The target is a WYL domain-containing protein from a gammaproteobacterium. Its site combines a beta strand with a neighboring, largely hydrophobic stretch of loop and helix, and the binder is a nanobody. Nothing here is measured: all structures and outcomes are computed predictions.

Target: MDKSQCKEHARYMVTLRDEKGRLRPENFYVYRCYDDFMVVRFLDQDAFVHKLKYDDVVKVVKVTDVPLEKRYLLPEALLAKDNWKDKEVLHIYATSPGLGK

Starting nanobody: QVQLVESGGGLAKPGGSLRLSCVATGTIPRRNIKGWYRQAPGKDRELVAEIDIAGKTNYADSVKGRFTISRDDAKNAVYLQMSDLKSEDTAVYYCNITDLGRYAGAIRYIKYWGQGTRVTVSS

Computed backbone of the complex, before any changes:
Amino acid sequence: MDKSQCKEHARYMVTLRDEKGRLRPENFYVYRCYDDFMVVRFLDQDAFVHKLKYDDVVKVVKVTDVPLEKRYLLPEALLAKDNWKDKEVLHIYATSPGLGK
Amino acid sequence: QVQLVESGGGLAKPGGSLRLSCVATGTIPRRNIKGWYRQAPGKDRELVAEIDIAGKTNYADSVKGRFTISRDDAKNAVYLQMSDLKSEDTAVYYCNITDLGRYAGAIRYIKYWGQGTRVTVSS
């Protein structure tokens, strides 16, 4: 996938390459189309937005425009490019003993 | 749990001014974005203005130069100064707090909304 195929406020059905190189079907909603990546919500998740590189989208199966009344409202400050430009690792809880502290 | 209470809505004439206030109570997150949204009858809710913890603001194009958002963290308050009011500003105005948690390649968010305050601009 490349930036020219990206539409803000559209739902995508795709084949995605994960971090381990495995191919899997995914569905996401696009908040922002930036040069190298999108800011998206995966449709099977609530309350999370993700940085998704165009290169990780192997195939676009379907694109559906989302009407205005069904769009998700998020602050511009959350979606702004500068919030997503740095390294992918912001905060990690995988091995953190943060439970009980 | 955050509770938001808006005030300051009412009737105004074109060219007039109103100041909306929103006071937050409960466990208020430290890293948050505060904002004002509005919904006119028969229309979708839209962003009016937002302000982050550093005081950086963003405005809808339709209100730039007329509306000013500000925050007072000591009072747990956010304000919207509305000037040069127009009939198209007629809406219910909602206060919002968006709490953020950052993760690898992702951001978790929680949104809290007030009940709204009505603003009517008519001749």

Numbering is sequential along each chain, not by an antibody scheme. Each design mutates the parent sequence, the best nanobody so far.

## Design 1: positions 102 and 106

Mutating arginine 102 to phenylalanine and alanine 106 to leucine is predicted to be very harmful to binding. In the parent's CDR3, Arg102 hydrogen-bonds to target Asn83 and Ala106 rests on target His50. Phenylalanine cannot make that bond and leucine may crowd the strand, but no reliable pose emerges to check.

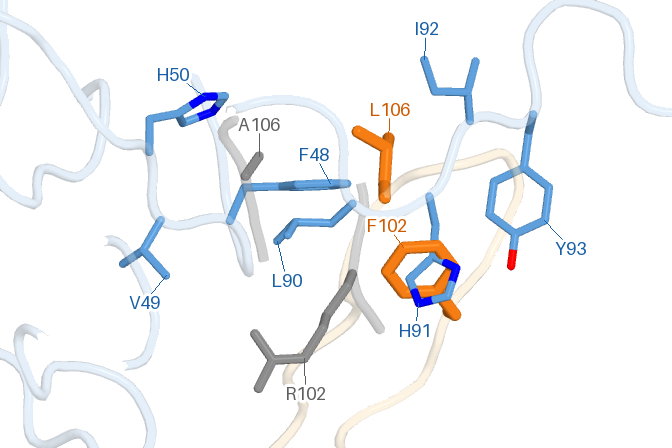
Arginine 102 to phenylalanine and alanine 106 to leucine near target His50 and Leu90, with old side chains gray, new ones orange and target residues blue. Only one of the repeated predictions is pictured each time, with dashes for its possible hydrogen bonds; a bond that most other predictions lack is treated as absent in the text.

## Design 2: positions 107 and 109

With isoleucine 107 to arginine and tyrosine 109 to valine, predicted association is strongly disfavored. These CDR3 residues pair backbones with target Val49 and Ala47, and their side chains cover target Leu74, Leu78 and Trp84. The complex becomes uncertain, plausibly because a charge and a shorter side chain suit that greasy patch poorly.

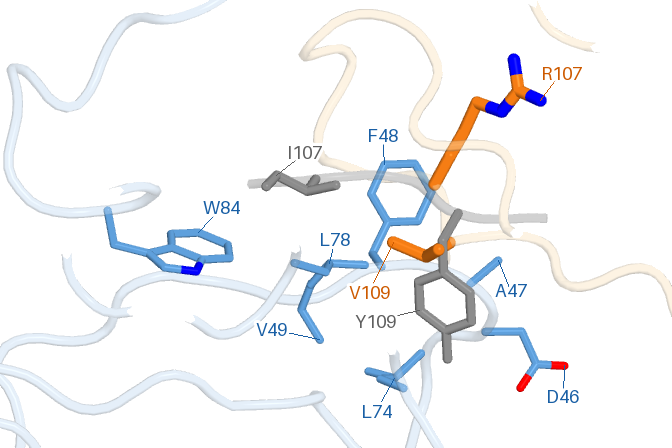
Isoleucine 107 to arginine and tyrosine 109 to valine, with target Val49, Leu78 and Trp84.

## Design 3: positions 106 and 109

With alanine 106 to arginine and tyrosine 109 to arginine, the modelled grip loosens sharply. Two long cations replace a methyl by target His50 and a ring among the target's leucines. Either could explain why the nanobody finds no convincing position.

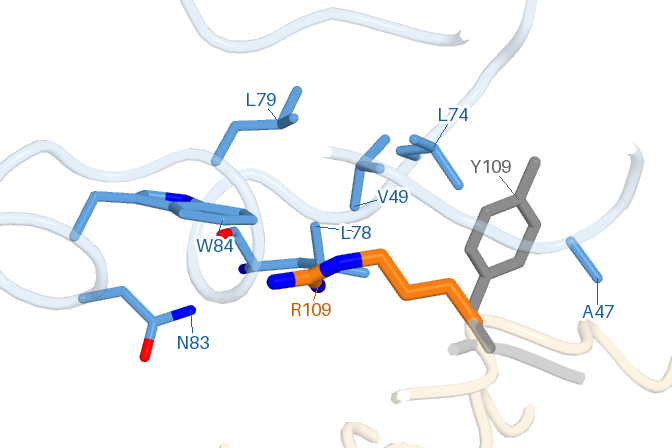
Tyrosine 109 to arginine, with target Val49, Leu74 and Leu78.

## Design 4: positions 103 and 109

Given tyrosine 103 to lysine and tyrosine 109 to asparagine, predicted binding drops steeply. Both CDR3 rings lie against target Phe48 in the parent. Their polar replacements probably cover it poorly, though the new pose is too doubtful to read.

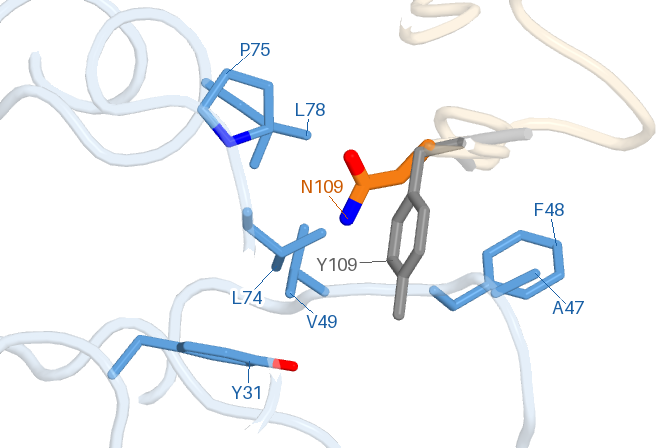
Tyrosine 109 to asparagine, with target Phe48, Leu74 and Leu78.

## Design 5: positions 52 and 111

I expect aspartate 52 to threonine with lysine 111 to arginine to strengthen binding. Arg111 in CDR3 keeps lysine's hydrogen bond to the target Leu73 backbone and adds packing on target Leu74 and Pro75. In CDR2, Thr52 grazes target Ala77 and Ile92, where aspartate had no steady contact. Arginine's broader surface may explain the gain, though neither mutation is isolated. Both carry forward.

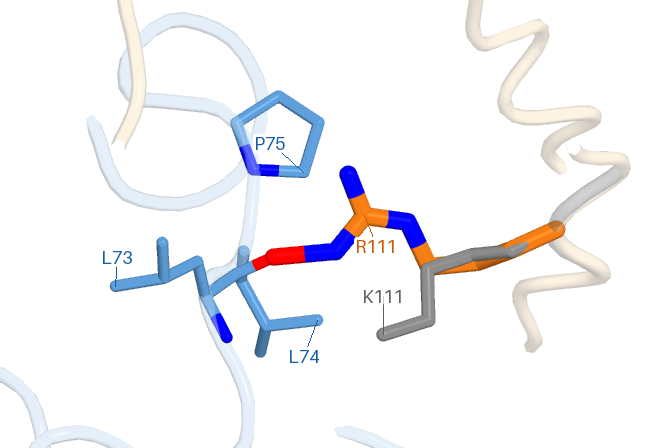
Lysine 111 to arginine, with target Leu73, Leu74 and Pro75.

## Design 6: positions 106 and 111

One would expect alanine 106 to serine with arginine 111 to proline to bind more weakly than the parent sequence. Ser106 still meets target His50, but Pro111, short and lacking a hydrogen-bond donor, loses all of arginine's contacts, the likelier cause.

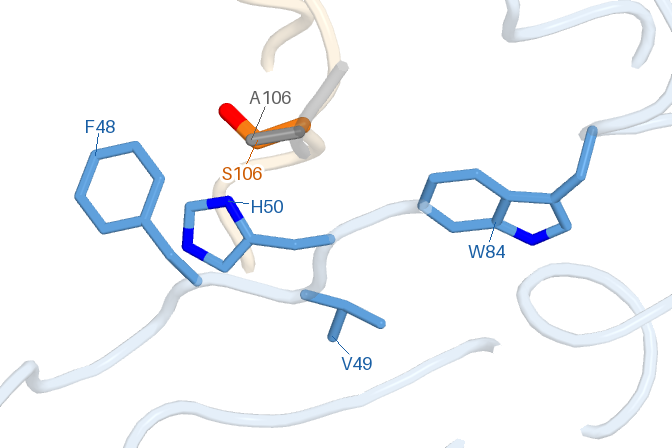
Alanine 106 to serine, with target Phe48 and His50.

## Design 7: positions 108 and 109

Arginine 108 to lysine with tyrosine 109 to aspartate is computed to be severely damaging, leaving no trustworthy pose. In the parent's CDR3, both touch target Phe48. Lysine is a conservative swap, so I suspect the carboxylate facing a nonpolar surface.

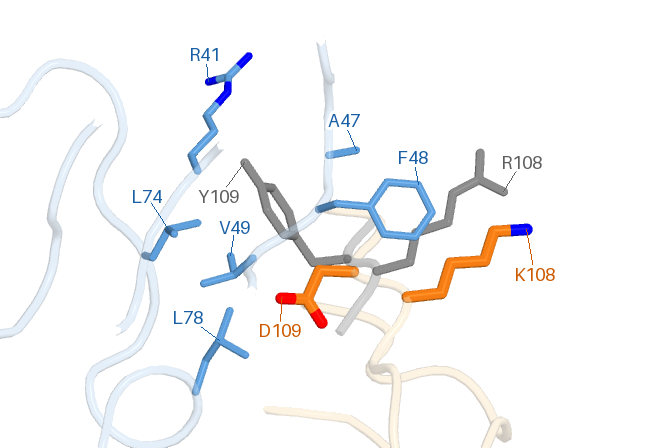
Arginine 108 to lysine and tyrosine 109 to aspartate, with target Phe48 and Leu74.

## Design 8: positions 107 and 111

With isoleucine 107 to valine and arginine 111 to phenylalanine, predicted association is on par with the parent sequence, which stays. Valine, also beta-branched, keeps isoleucine's contacts. Phe111 gives up the hydrogen bond but lies on target Leu73 and Pro75, and binder Tyr109 gains a bond to target Arg41, perhaps compensating.

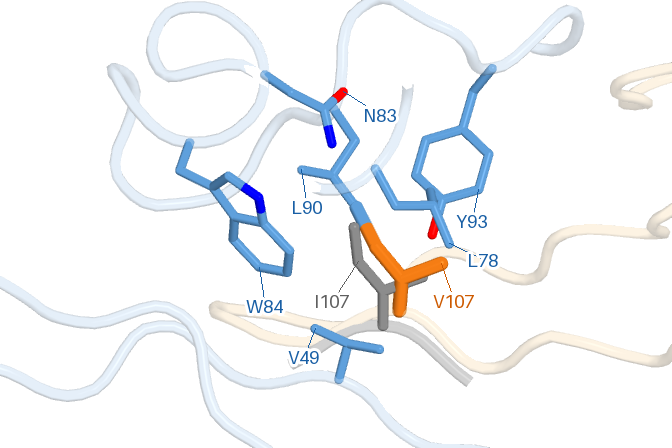
Isoleucine 107 to valine, with target Val49, Leu78 and Trp84.

## Design 9: positions 53 and 111

With isoleucine 53 to valine and arginine 111 to histidine, the computed grip loosens. Either CDR2 side chain only brushes the target. His111 keeps the bond to target Leu73 without arginine's packing, and binder Tyr109 leaves target Leu78. These losses apparently outweigh gains elsewhere.

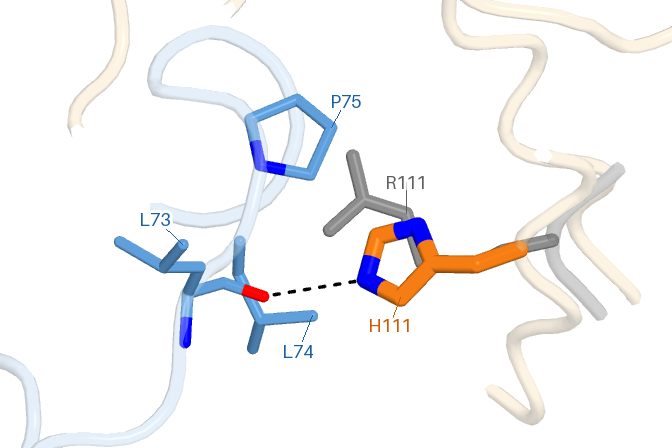
Arginine 111 to histidine, with target Leu73, Leu74 and Pro75.

## Design 10: positions 102 and 109

Given arginine 102 to glycine and tyrosine 109 to threonine, modelled binding falls a long way. Gly102 loses arginine's packing on target Glu88 and Leu90. Thr109 keeps the backbone bond to target Ala47 but packs only on target Leu74, suggesting that strand pairing needs side-chain support.

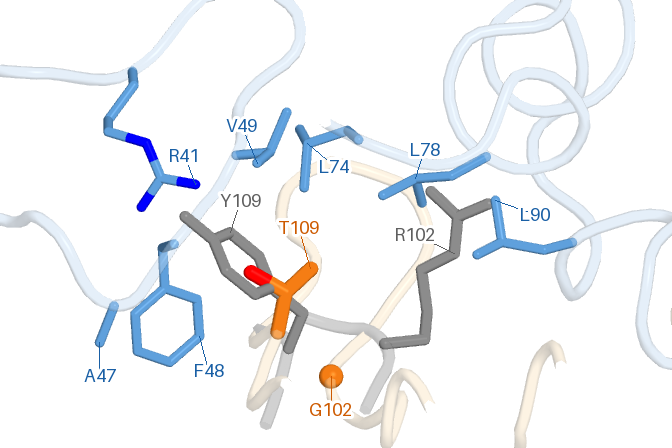
Arginine 102 to glycine and tyrosine 109 to threonine, with target Ala47, Leu74 and Leu90.

## Design 11: positions 31 and 103

My prediction is that arginine 31 to aspartate with tyrosine 103 to phenylalanine strengthens binding. Asp31 in CDR1 gives up arginine's contact with target Tyr93. Phe103 stays on target Phe48 and also reaches target Pro97, while binder Arg102 regains its bond to target Asn83. A less polar ring may suit these neighbors, but the credit cannot be divided. Both mutations join the parent sequence.

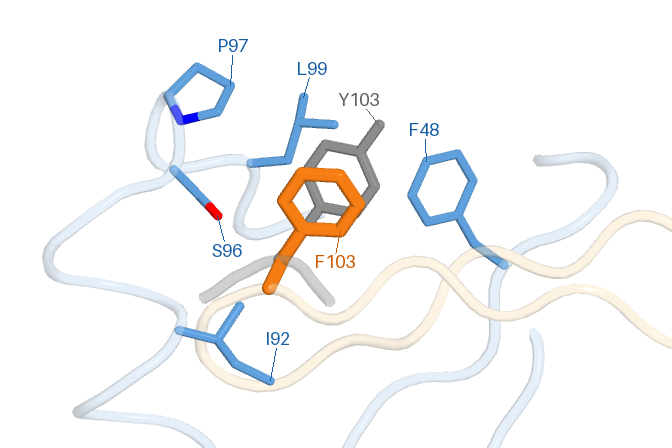
Tyrosine 103 to phenylalanine, with target Phe48 and Pro97.

## Design 12: positions 101 and 105

Glycine 101 to leucine with glycine 105 to aspartate is expected to bind more tightly than the parent sequence. The contacts do not explain it: binder position 101 still has no steady partner, and Asp105 keeps glycine's backbone bond to target Lys51. Replacing two glycines might stiffen CDR3. Both are kept.

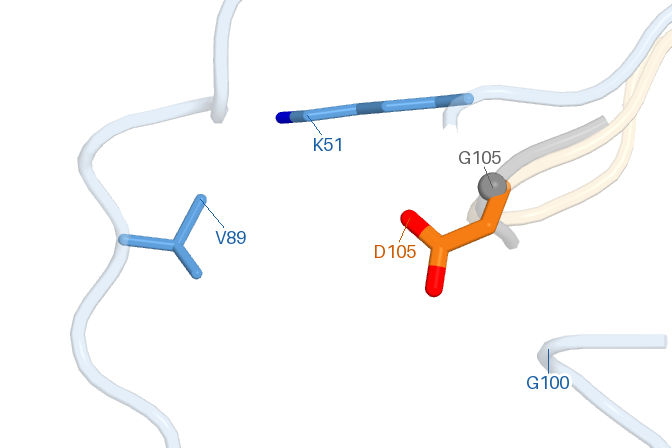
Glycine 105 to aspartate, with target Lys51.

## Design 13: positions 50 and 102

For predicted binding, glutamate 50 to valine with arginine 102 to histidine is highly detrimental, and the pose is unresolved. The parent's Glu50, in CDR2, hydrogen-bonds to the backbone of target Glu76 and Ala77, probably capping the start of their helix. Valine cannot do this, and histidine may fall short of target Asn83.

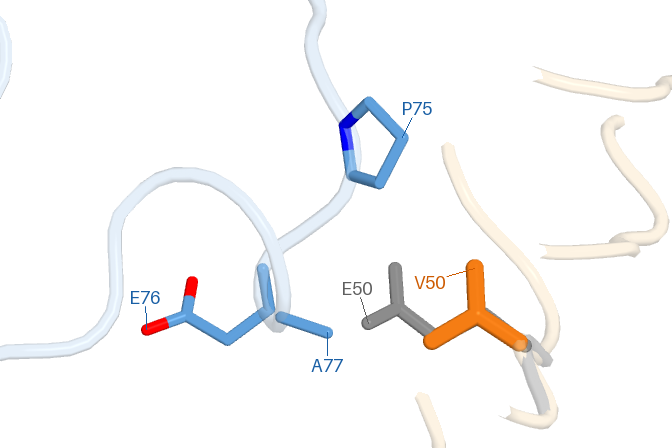
Glutamate 50 to valine, with target Pro75, Glu76 and Ala77.

## Design 14: positions 103 and 109

With phenylalanine 103 to histidine and tyrosine 109 to aspartate, modelled association is heavily disfavored. His103 still touches target Phe48. Asp109 forms a salt bridge with target Arg41 but loses tyrosine's backbone bond and all its packing, evidently a poor trade.

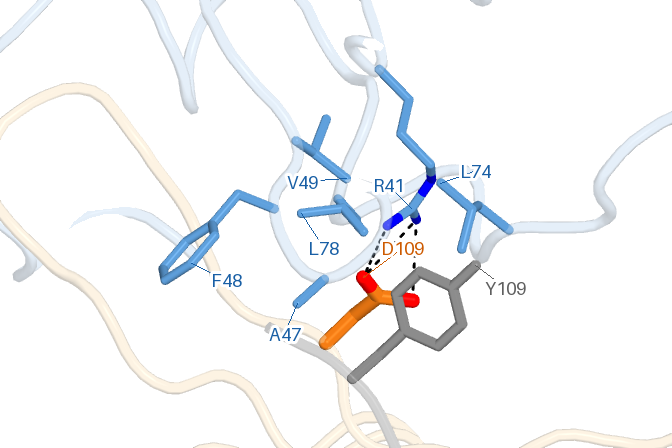
Tyrosine 109 to aspartate, with target Arg41, Ala47 and Leu74.

## Design 15: positions 107 and 108

With isoleucine 107 to phenylalanine and arginine 108 to isoleucine, the predicted grip slackens greatly, and no dependable pose remains. A ring may fit badly against target Leu78 and Trp84, and isoleucine may not reproduce arginine's contact with target Phe48.

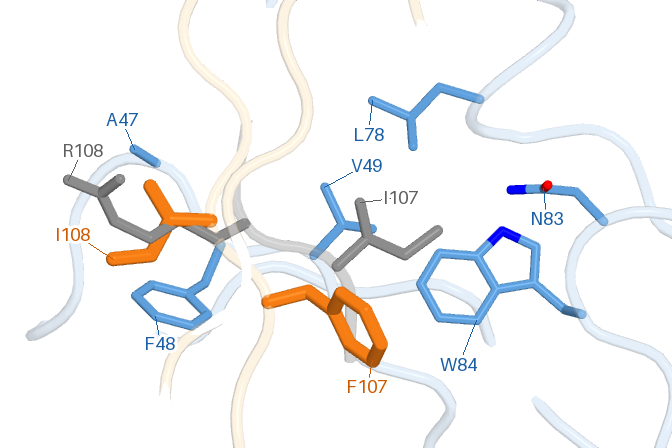
Isoleucine 107 to phenylalanine and arginine 108 to isoleucine, with target Phe48, Leu78 and Trp84.

## Design 16: positions 107 and 109

Given isoleucine 107 to methionine and tyrosine 109 to valine, computed binding drops markedly. Both backbone bonds survive, but Met107 trades target Leu78 for Asn83, and Val109 no longer reaches target Phe48 or Leu74. Hydrophobicity alone seems insufficient without the matching shape.

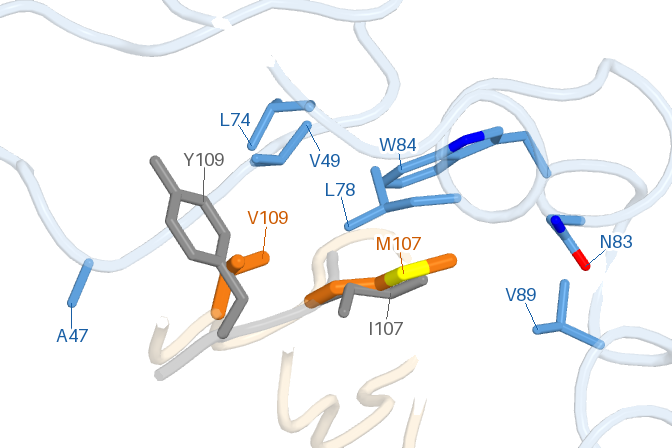
Isoleucine 107 to methionine and tyrosine 109 to valine, with target Leu74, Leu78 and Asn83.

## Design 17: positions 107 and 111

I expect isoleucine 107 to leucine with arginine 111 to tyrosine to weaken binding greatly. Leu107 keeps isoleucine's partners, and Tyr111 retains target Leu73 and Pro75, losing only Leu74. The pose shifts, but the contacts hardly explain so large a loss.

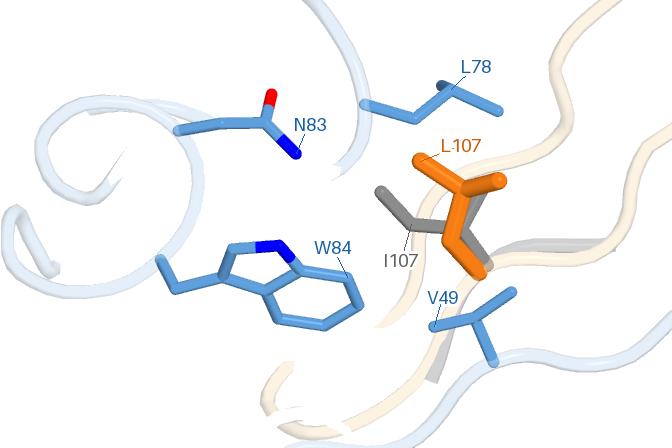
Isoleucine 107 to leucine, with target Val49, Leu78 and Trp84.

## Design 18: positions 33 and 50

One would expect isoleucine 33 to histidine with glutamate 50 to serine to bind far more weakly, and the model cannot place it reliably. The parent's Ile33, in CDR1, covers target Pro75, Ala77 and Leu78. Histidine is probably too polar there, and serine too short for glutamate's backbone bonds.

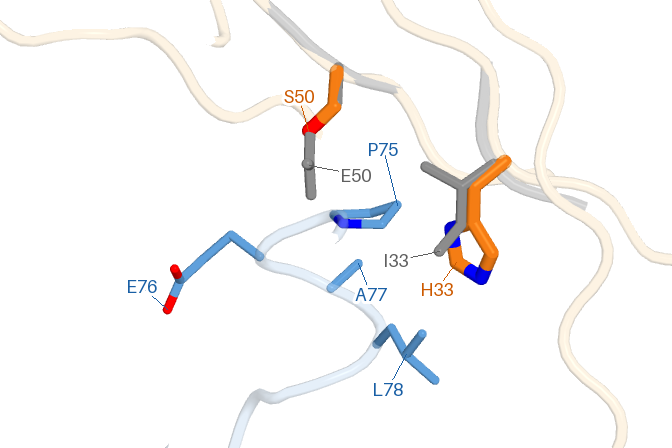
Isoleucine 33 to histidine and glutamate 50 to serine, with target Pro75, Glu76, Ala77 and Leu78.

## What the predictions favor

Design 12 is the best overall, with a confidently modelled interface and much stronger predicted binding than the start. It carries Asp31, Thr52, Leu101, Phe103, Asp105 and Arg111.

Final nanobody: QVQLVESGGGLAKPGGSLRLSCVATGTIPRDNIKGWYRQAPGKDRELVAEITIAGKTNYADSVKGRFTISRDDAKNAVYLQMSDLKSEDTAVYYCNITDLLRFADAIRYIRYWGQGTRVTVSS

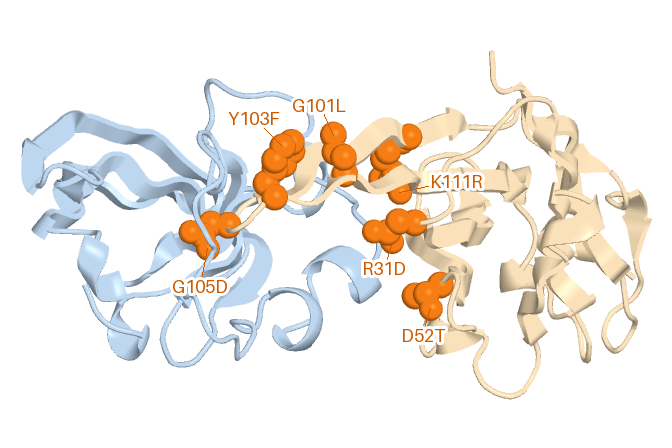
The final complex, target pale blue and nanobody pale orange, with side chains that differ from the start as orange spheres.

The predictions favor a CDR3 that pairs with the target backbone at Ala47, Val49 and Lys51 while covering the adjacent hydrophobic patch. On the binder, that means tyrosine at 109, beta-branched isoleucine or valine at 107, a small residue at 106 and phenylalanine at 103. Position 111 does best as arginine, which both bonds and packs, although phenylalanine appears tolerated. Binder Ile33 and Glu50 supply nonpolar cover and hydrogen-bond acceptors at the start of the target helix, with Arg102 and Arg108 reaching target Asn83 and Phe48.

Since mutations always come in pairs, these preferences are inferences. The clearest thing to avoid is replacing binder Tyr109 with a smaller or charged residue, which accompanies a large predicted loss every time. Removing Glu50 or Arg102, or enlarging or reshaping position 107 beyond valine, also looks costly.